Biochemist: The target is a PhoH-like protein from Enterobacteriaceae, possibly just one domain of it. Its sequence is: MNIDTREITLEPADNARLLSLCGPFDDNIKQLERRLGIEINRRDNHFKLTGRPICVTAAADILRSLYVDTAPMRGQIQDIEPEQIHLAIKEARVLEQSGGERAGVRQSGQYQKPNAA
The binder is a 65-residue minibinder, and it starts as: SREARRNRRLRVVRMIVRENPGEELKIVRRYLRYLLRRPQLLTPSQLRETRRMLRIVERKIRRQQ
How does this starting design sit?

Structural biologist: Its first two helices and the loop after them face the target. In helix 1, the binder's R5 reaches the target's S65, V68 and D69, R8 and R9 pair with E91, and V12, V13, M15 and I16 lie along L87, K90, E91 and V94. In helix 2, E24 meets H86 and K90, I27 and R30 rest on E83, and Y31 covers Q84 and L87. In the loop, R38 bonds to Q78 and L41 touches M73. All of this comes from modelled structures, and so does every verdict on binding; nothing here is measured.

Biochemist: The first step combines L10F in helix 1, N20Y in the loop between the helices and Q40F in the loop after helix 2. Does this variant still hold onto the target as well as before?

Structural biologist: Yes, and better, by prediction, so it becomes the reference. Q40 only grazes the target's M73, while F40 lies against M73 and R74. A large aromatic plausibly suits that methionine better than a polar amide. Y20 makes only slight contact with K90 and P114, and F10 touches nothing, as L10 did. The three mutations come together, so none can claim the gain.

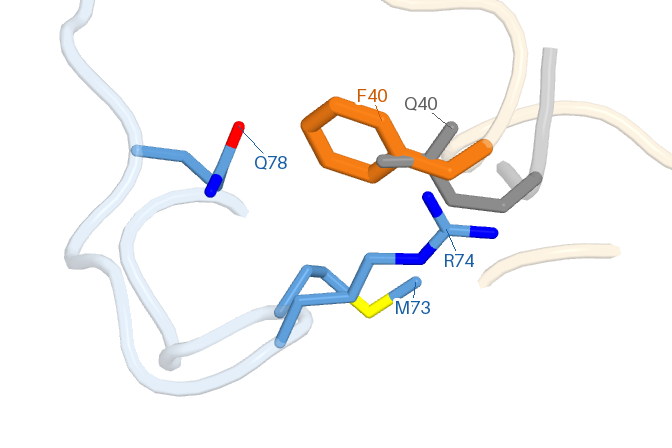
Close-up of Q40F, with the old side chain gray, the new one orange and the target's M73, R74 and Q78 blue. Here and below, any dashes link polar atoms that lie close in one sampled model; the text follows the consensus of the predictions, so the two can differ.

Biochemist: Next, F40P+L41Y, both in that second loop. How does the pair look for binding?

Structural biologist: Poor; binding is predicted to deteriorate badly, and the reference stays. There, F40 covers the target's M73 and R74, and L41 covers M73 and Q78. The variant has no reliable modelled placement, so its new contacts can't be read. Proline is smaller than phenylalanine and not aromatic, which may cost cover over M73, but the two mutations aren't separated.

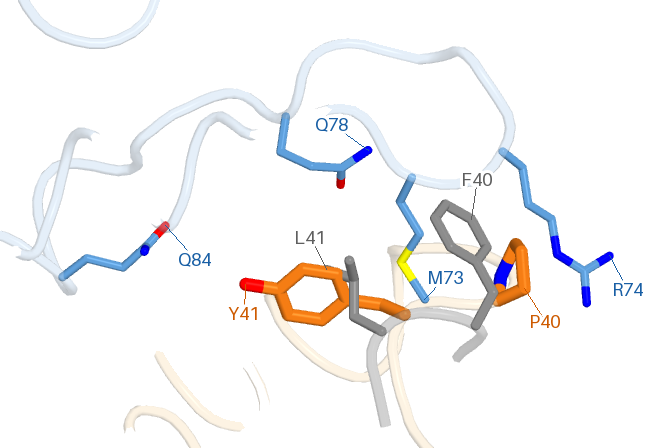
Close-up of F40P and L41Y, with the target's M73, R74, Q78 and Q84.

Biochemist: Now helix 2: E24D+I27M. What does that do to binding?

Structural biologist: It weakens binding severely, according to the model, and the reference is kept. Before the change, E24 hydrogen-bonds to the target's H86 and forms a salt bridge with K90, while I27 packs against E83 and H86. Aspartate keeps the charge on a shorter side chain, so reach could be an issue, but the variant's pose is too uncertain to show it or to say which mutation does the harm.

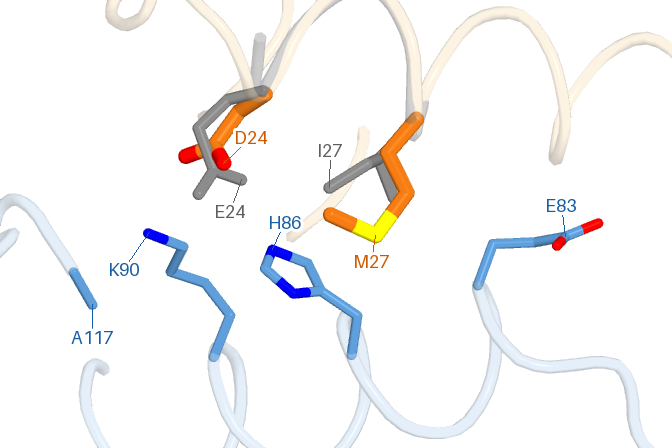
Close-up of E24D and I27M, the variant laid onto the earlier design's pose, with the target's E83, H86, K90 and A117.

Biochemist: R9A in helix 1 with Y20S in the first loop. Characterise the binding outcome.

Structural biologist: Impaired binding, as predicted, so the reference stands. R9 lies on the target's L87 and A88 and pairs with E91; A9 reaches none of them, probably because it is too small. S20 keeps only a faint touch on K90 and loses P114. The whole pose also shifts, which blurs the share of each mutation.

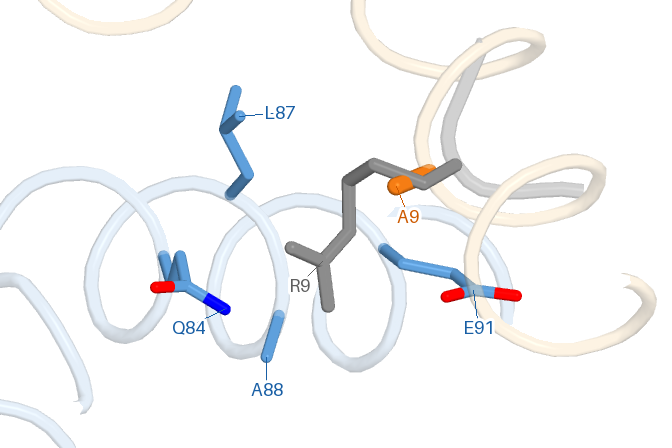
Close-up of R9A, with the target's Q84, L87, A88 and E91.

Biochemist: R5K in helix 1 and L41M in the second loop. Does the variant still hold on as well?

Structural biologist: No, it is expected to hold on less well, and it isn't carried forward. K5 keeps the hydrogen bonds to the target's S65 and the salt bridge with D69, but not the packing on S65. M41 still meets M73 but drops Q78. Charge alone evidently doesn't preserve the fit, though either mutation could be responsible.

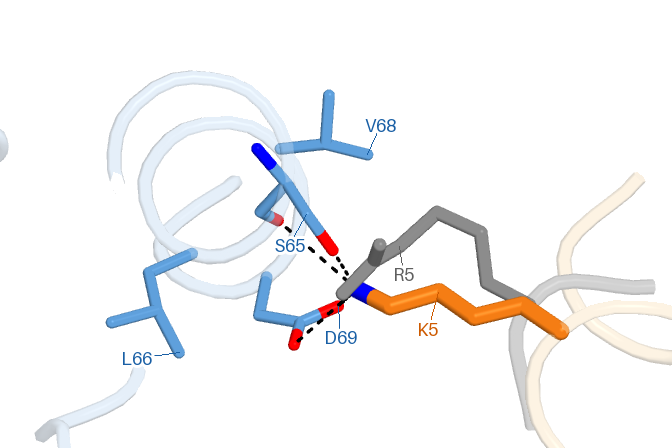
Close-up of R5K, with the target's S65, L66, V68 and D69.

Biochemist: R30V in helix 2 with F40M in the loop after it. How does that look?

Structural biologist: Poor; the prediction is a large loss, and the reference is unchanged. R30 rests on the target's E83, and valine has no positive charge to offer that acid. F40 covers M73 and R74, and methionine is greasy but not aromatic. The variant has no dependable pose, so the blame can't be divided.

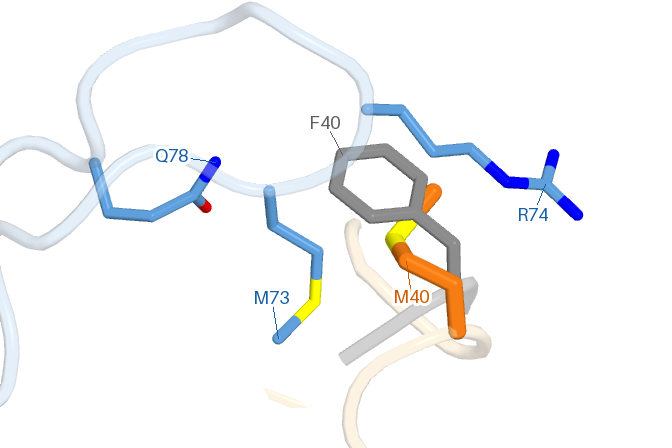
Close-up of F40M, with the target's M73, R74 and Q78.

Biochemist: R9M in helix 1 and P21D in the first loop. What do they do to binding?

Structural biologist: They strengthen it, by prediction, and the variant becomes the new reference. M9 stays on the target's L87 and A88 but gives up the salt bridge with E91, which R8 still holds. An uncharged, flexible side chain may simply suit that greasy patch. Position 21 touches nothing before or after. R2 gains packing on D69, while R5, M15 and E24 each lose a contact, so the contacts explain the gain only in part.

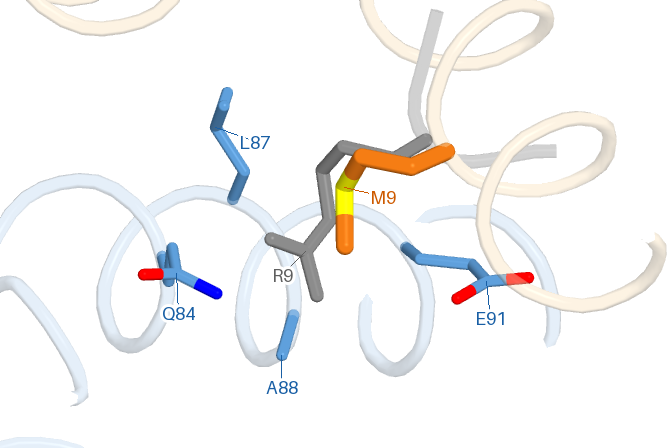
Close-up of R9M, with the target's Q84, L87, A88 and E91.

Biochemist: Three together: R5Y and M9N in helix 1, Y31H in helix 2. Characterise the outcome.

Structural biologist: Badly impaired binding, in the model's view, so the reference remains. It has R5 on the target's S65, V68 and D69, M9 on L87 and A88, and Y31 on Q84 and L87. Asparagine is polar where the surface is greasy, and tyrosine lacks arginine's charge near D69. Those are possible reasons only, since the variant's placement can't be trusted.

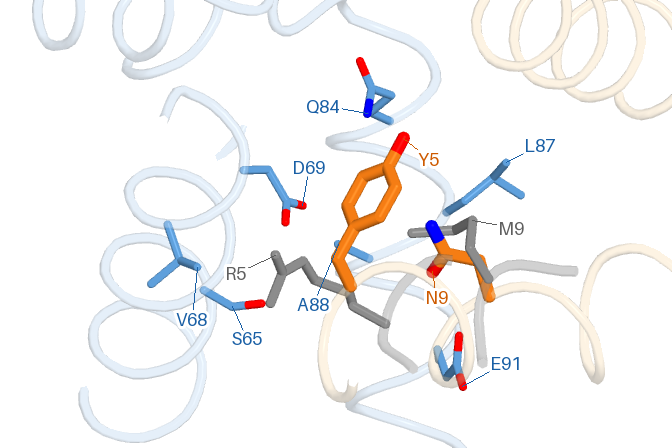
Close-up of R5Y and M9N, with the target's S65, V68, D69, Q84, L87, A88 and E91.

Biochemist: M15I in helix 1 with R30W in helix 2. Does this one hold on as well as before?

Structural biologist: No, less well by prediction, and it is set aside. W30 touches more of the target, E81, E83 and Q84, but loses R30's salt bridge with E83; a neutral ring can't replace that charge. I15 moves from K90 to V94. The pose shifts too, and R2 loses D69, so the cause stays shared.

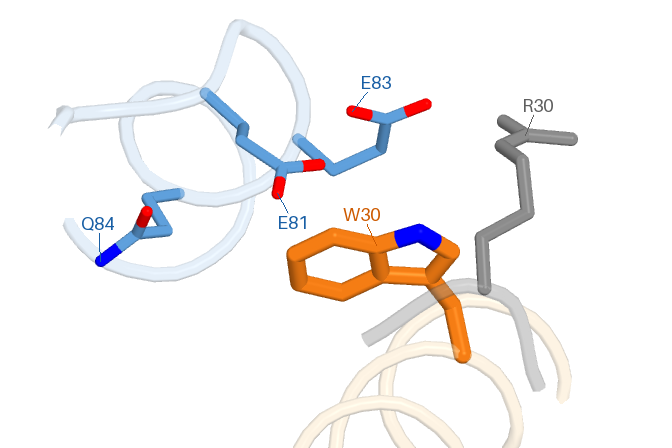
Close-up of R30W, with the target's E81, E83 and Q84.

Biochemist: E19K at the end of helix 1, with Y31H and Y34L in helix 2. How do they look for binding?

Structural biologist: Poor; a large drop is predicted, and the reference holds. E19 has no steady contact to lose. Y31 covers the target's Q84 and L87, and Y34 lies on E81. Histidine is smaller and more polar than tyrosine, which may suit L87 less well, but without a credible pose that remains a guess.

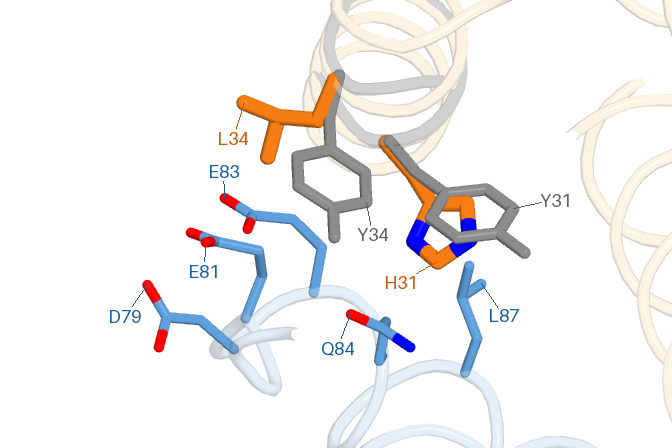
Close-up of Y31H and Y34L, the variant laid onto the earlier design's pose, with the target's D79, E81, E83, Q84 and L87.

Biochemist: R8F in helix 1 and R30H in helix 2. What does that pair do?

Structural biologist: It weakens binding greatly, as computed, so nothing changes in the reference. R8 pairs with the target's E91, and R30 with E83. Phenylalanine has no charge and histidine carries at most a partial one, so both acids probably lose their partners. The variant's own contacts can't be read with any confidence.

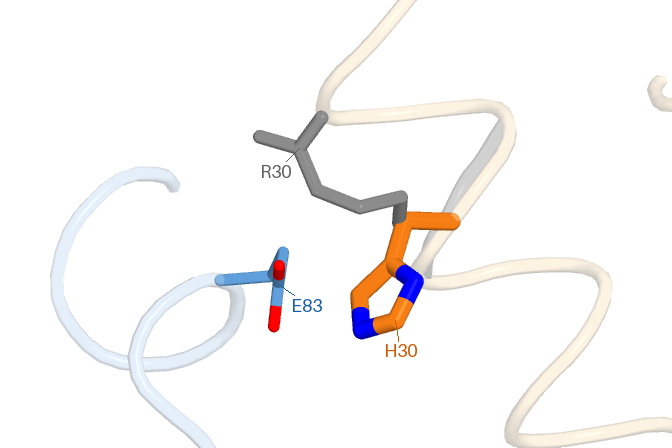
Close-up of R30H, the variant laid onto the earlier design's pose, with the target's E83.

Biochemist: R5M in helix 1 with K26R in helix 2. Characterise the binding.

Structural biologist: Improved binding, by prediction, and this is now the reference. That is surprising from position 5 alone: M5 keeps only its packing on the target's S65, losing V68, the hydrogen bond and the salt bridge with D69. Elsewhere, R8 adds a salt bridge with D61, and Y20 gains a hydrogen bond to K90, which may compensate. Position 26 makes no steady contact either way.

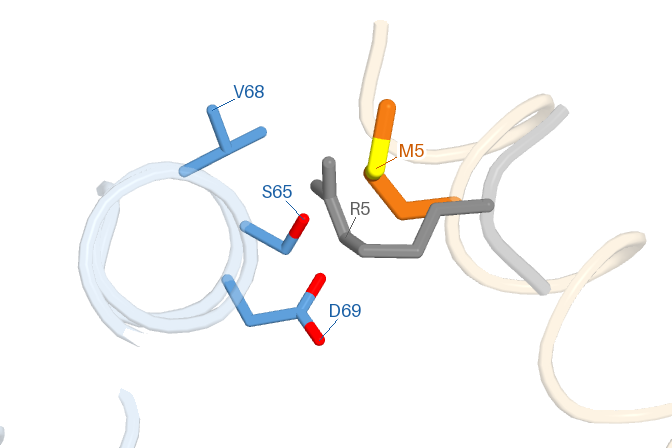
Close-up of R5M, with the target's S65, V68 and D69.

Biochemist: Y20K in the first loop, E24D in helix 2. Does the variant still hold on as well?

Structural biologist: No, it is predicted to hold on far less well, and the reference stays. D24 keeps both the hydrogen bond to the target's H86 and the salt bridge with K90. K20, however, loses everything Y20 has on K90 and P114, plausibly because two lysines repel. That points towards position 20 without proving it.

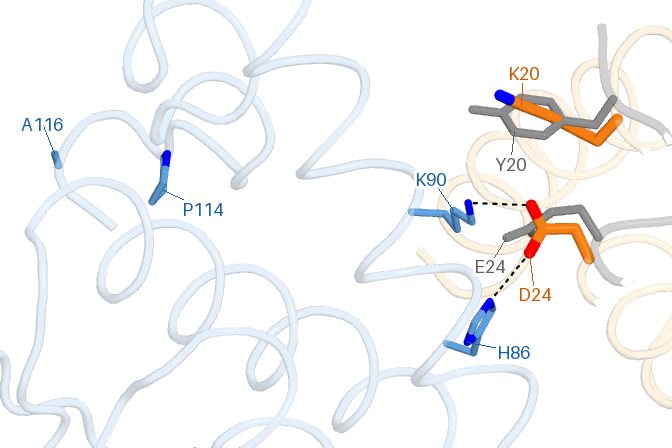
Close-up of Y20K and E24D, with the target's H86, K90, P114 and A116.

Biochemist: E19G at the end of helix 1 and L41F in the second loop. How does that look?

Structural biologist: Poor; binding is predicted to fall sharply, so the variant is dropped. The contacts don't explain it. F41 still packs on the target's M73 and Q78, just as L41 does, and G19 loses only a marginal touch on K113.

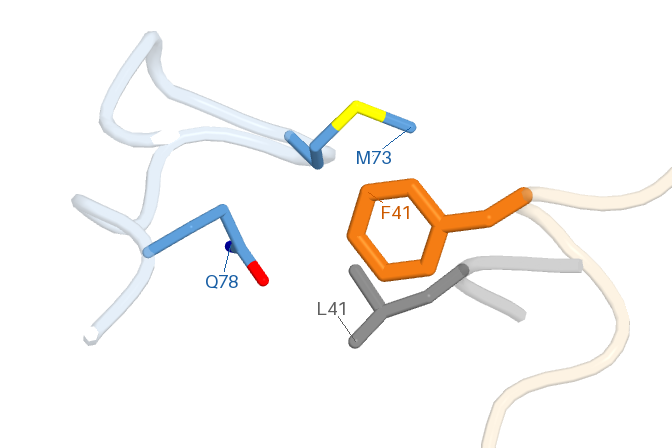
Close-up of L41F, with the target's M73 and Q78.

Biochemist: R8F again, now with E19S, both in helix 1. What do they do to binding?

Structural biologist: They weaken it heavily, in the prediction, and the reference is retained. R8 now bridges two of the target's acids, D61 and E91, and phenylalanine can pair with neither. E19 barely meets K113. The variant lacks a trustworthy pose, but R8F has now come with a large loss in two different pairings.

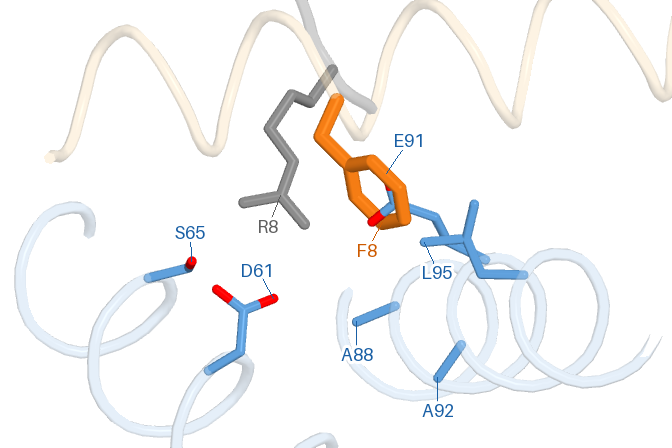
Close-up of R8F, the variant laid onto the earlier design's pose, with the target's D61, S65, A88, E91, A92 and L95.

Biochemist: R6M+V13M, both in helix 1. Characterise the outcome.

Structural biologist: Improved binding, as modelled, and the variant becomes the reference. V13 only brushes the target's L87, whereas M13 packs on it properly, probably through its greater length. M6 loses R6's faint touches on D69 and Q84. R8 also gains a hydrogen bond to S65. The two mutations aren't tested apart.

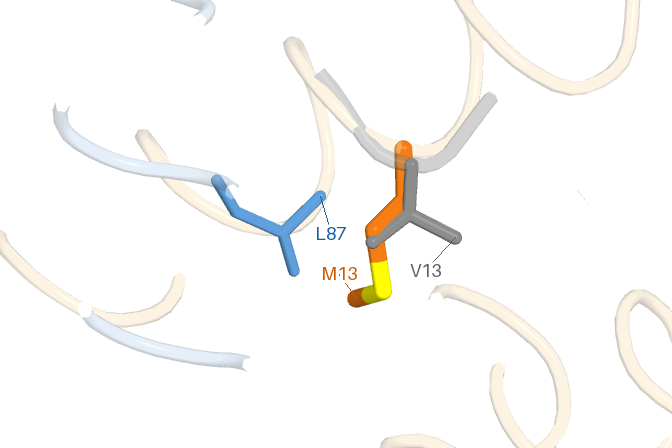
Close-up of V13M, with the target's L87.

Biochemist: E19D in helix 1 with E24D in helix 2. Does it hold on as well as before?

Structural biologist: Yes, about equally well by prediction, so the reference isn't replaced. D24 keeps the hydrogen bond to the target's H86 and the salt bridge with K90, and adds packing on K90. Retaining the negative charge is probably what matters. D19 makes no steady contact, and small gains and losses elsewhere seem to balance.

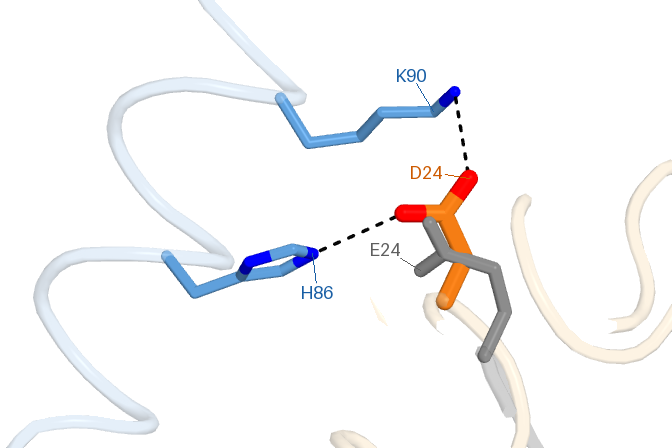
Close-up of E24D, with the target's H86 and K90.

Biochemist: So which design is the overall best?

Structural biologist: The one carrying R6M+V13M on top of the earlier accepted mutations. It is predicted to bind far better than the starting design, with a confident modelled interface. Its sequence is: SREAMMNRMFRVMRMIVREYDGEELRIVRRYLRYLLRRPFLLTPSQLRETRRMLRIVERKIRRQQ

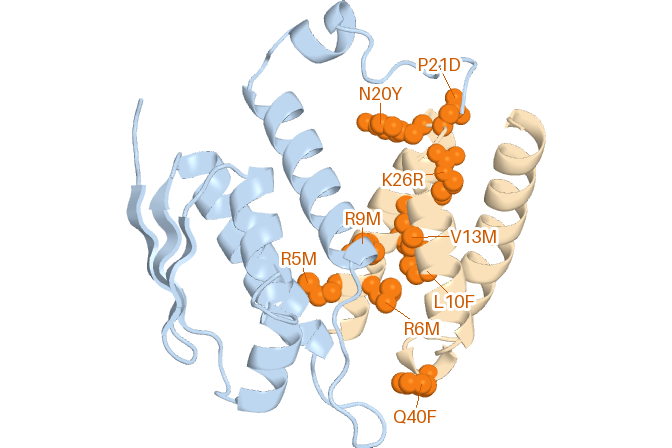
The whole final complex, with the target pale blue, the binder pale orange and the side chains that differ from the start as orange spheres.

Biochemist: What, then, does this target want from a binder?

Structural biologist: On helix 1, the predictions favor methionine at positions 5, 9 and 13, facing the target's S65 and V68, then L87. At 9, alanine and asparagine both come with losses; at 5, so do lysine and tyrosine. Position 8 should stay arginine, to answer D61 and E91.

On helix 2, they favor an acid at 24 for H86 and K90, with aspartate apparently tolerable; isoleucine at 27; arginine at 30 for E83, since valine, tryptophan and histidine all accompany losses; and tyrosine at 31 over Q84 and L87.

In the loops, tyrosine suits 20, beside K90, where lysine and serine fare worse. Phenylalanine suits 40, against M73 and R74, where proline and methionine fare worse. Leucine is best left at 41.

What to avoid is removing positive charge opposite D61, E83 and E91, placing it beside K90, or putting small or polar side chains over L87. Most mutations came in company, so these are leanings from predictions, not proven rules.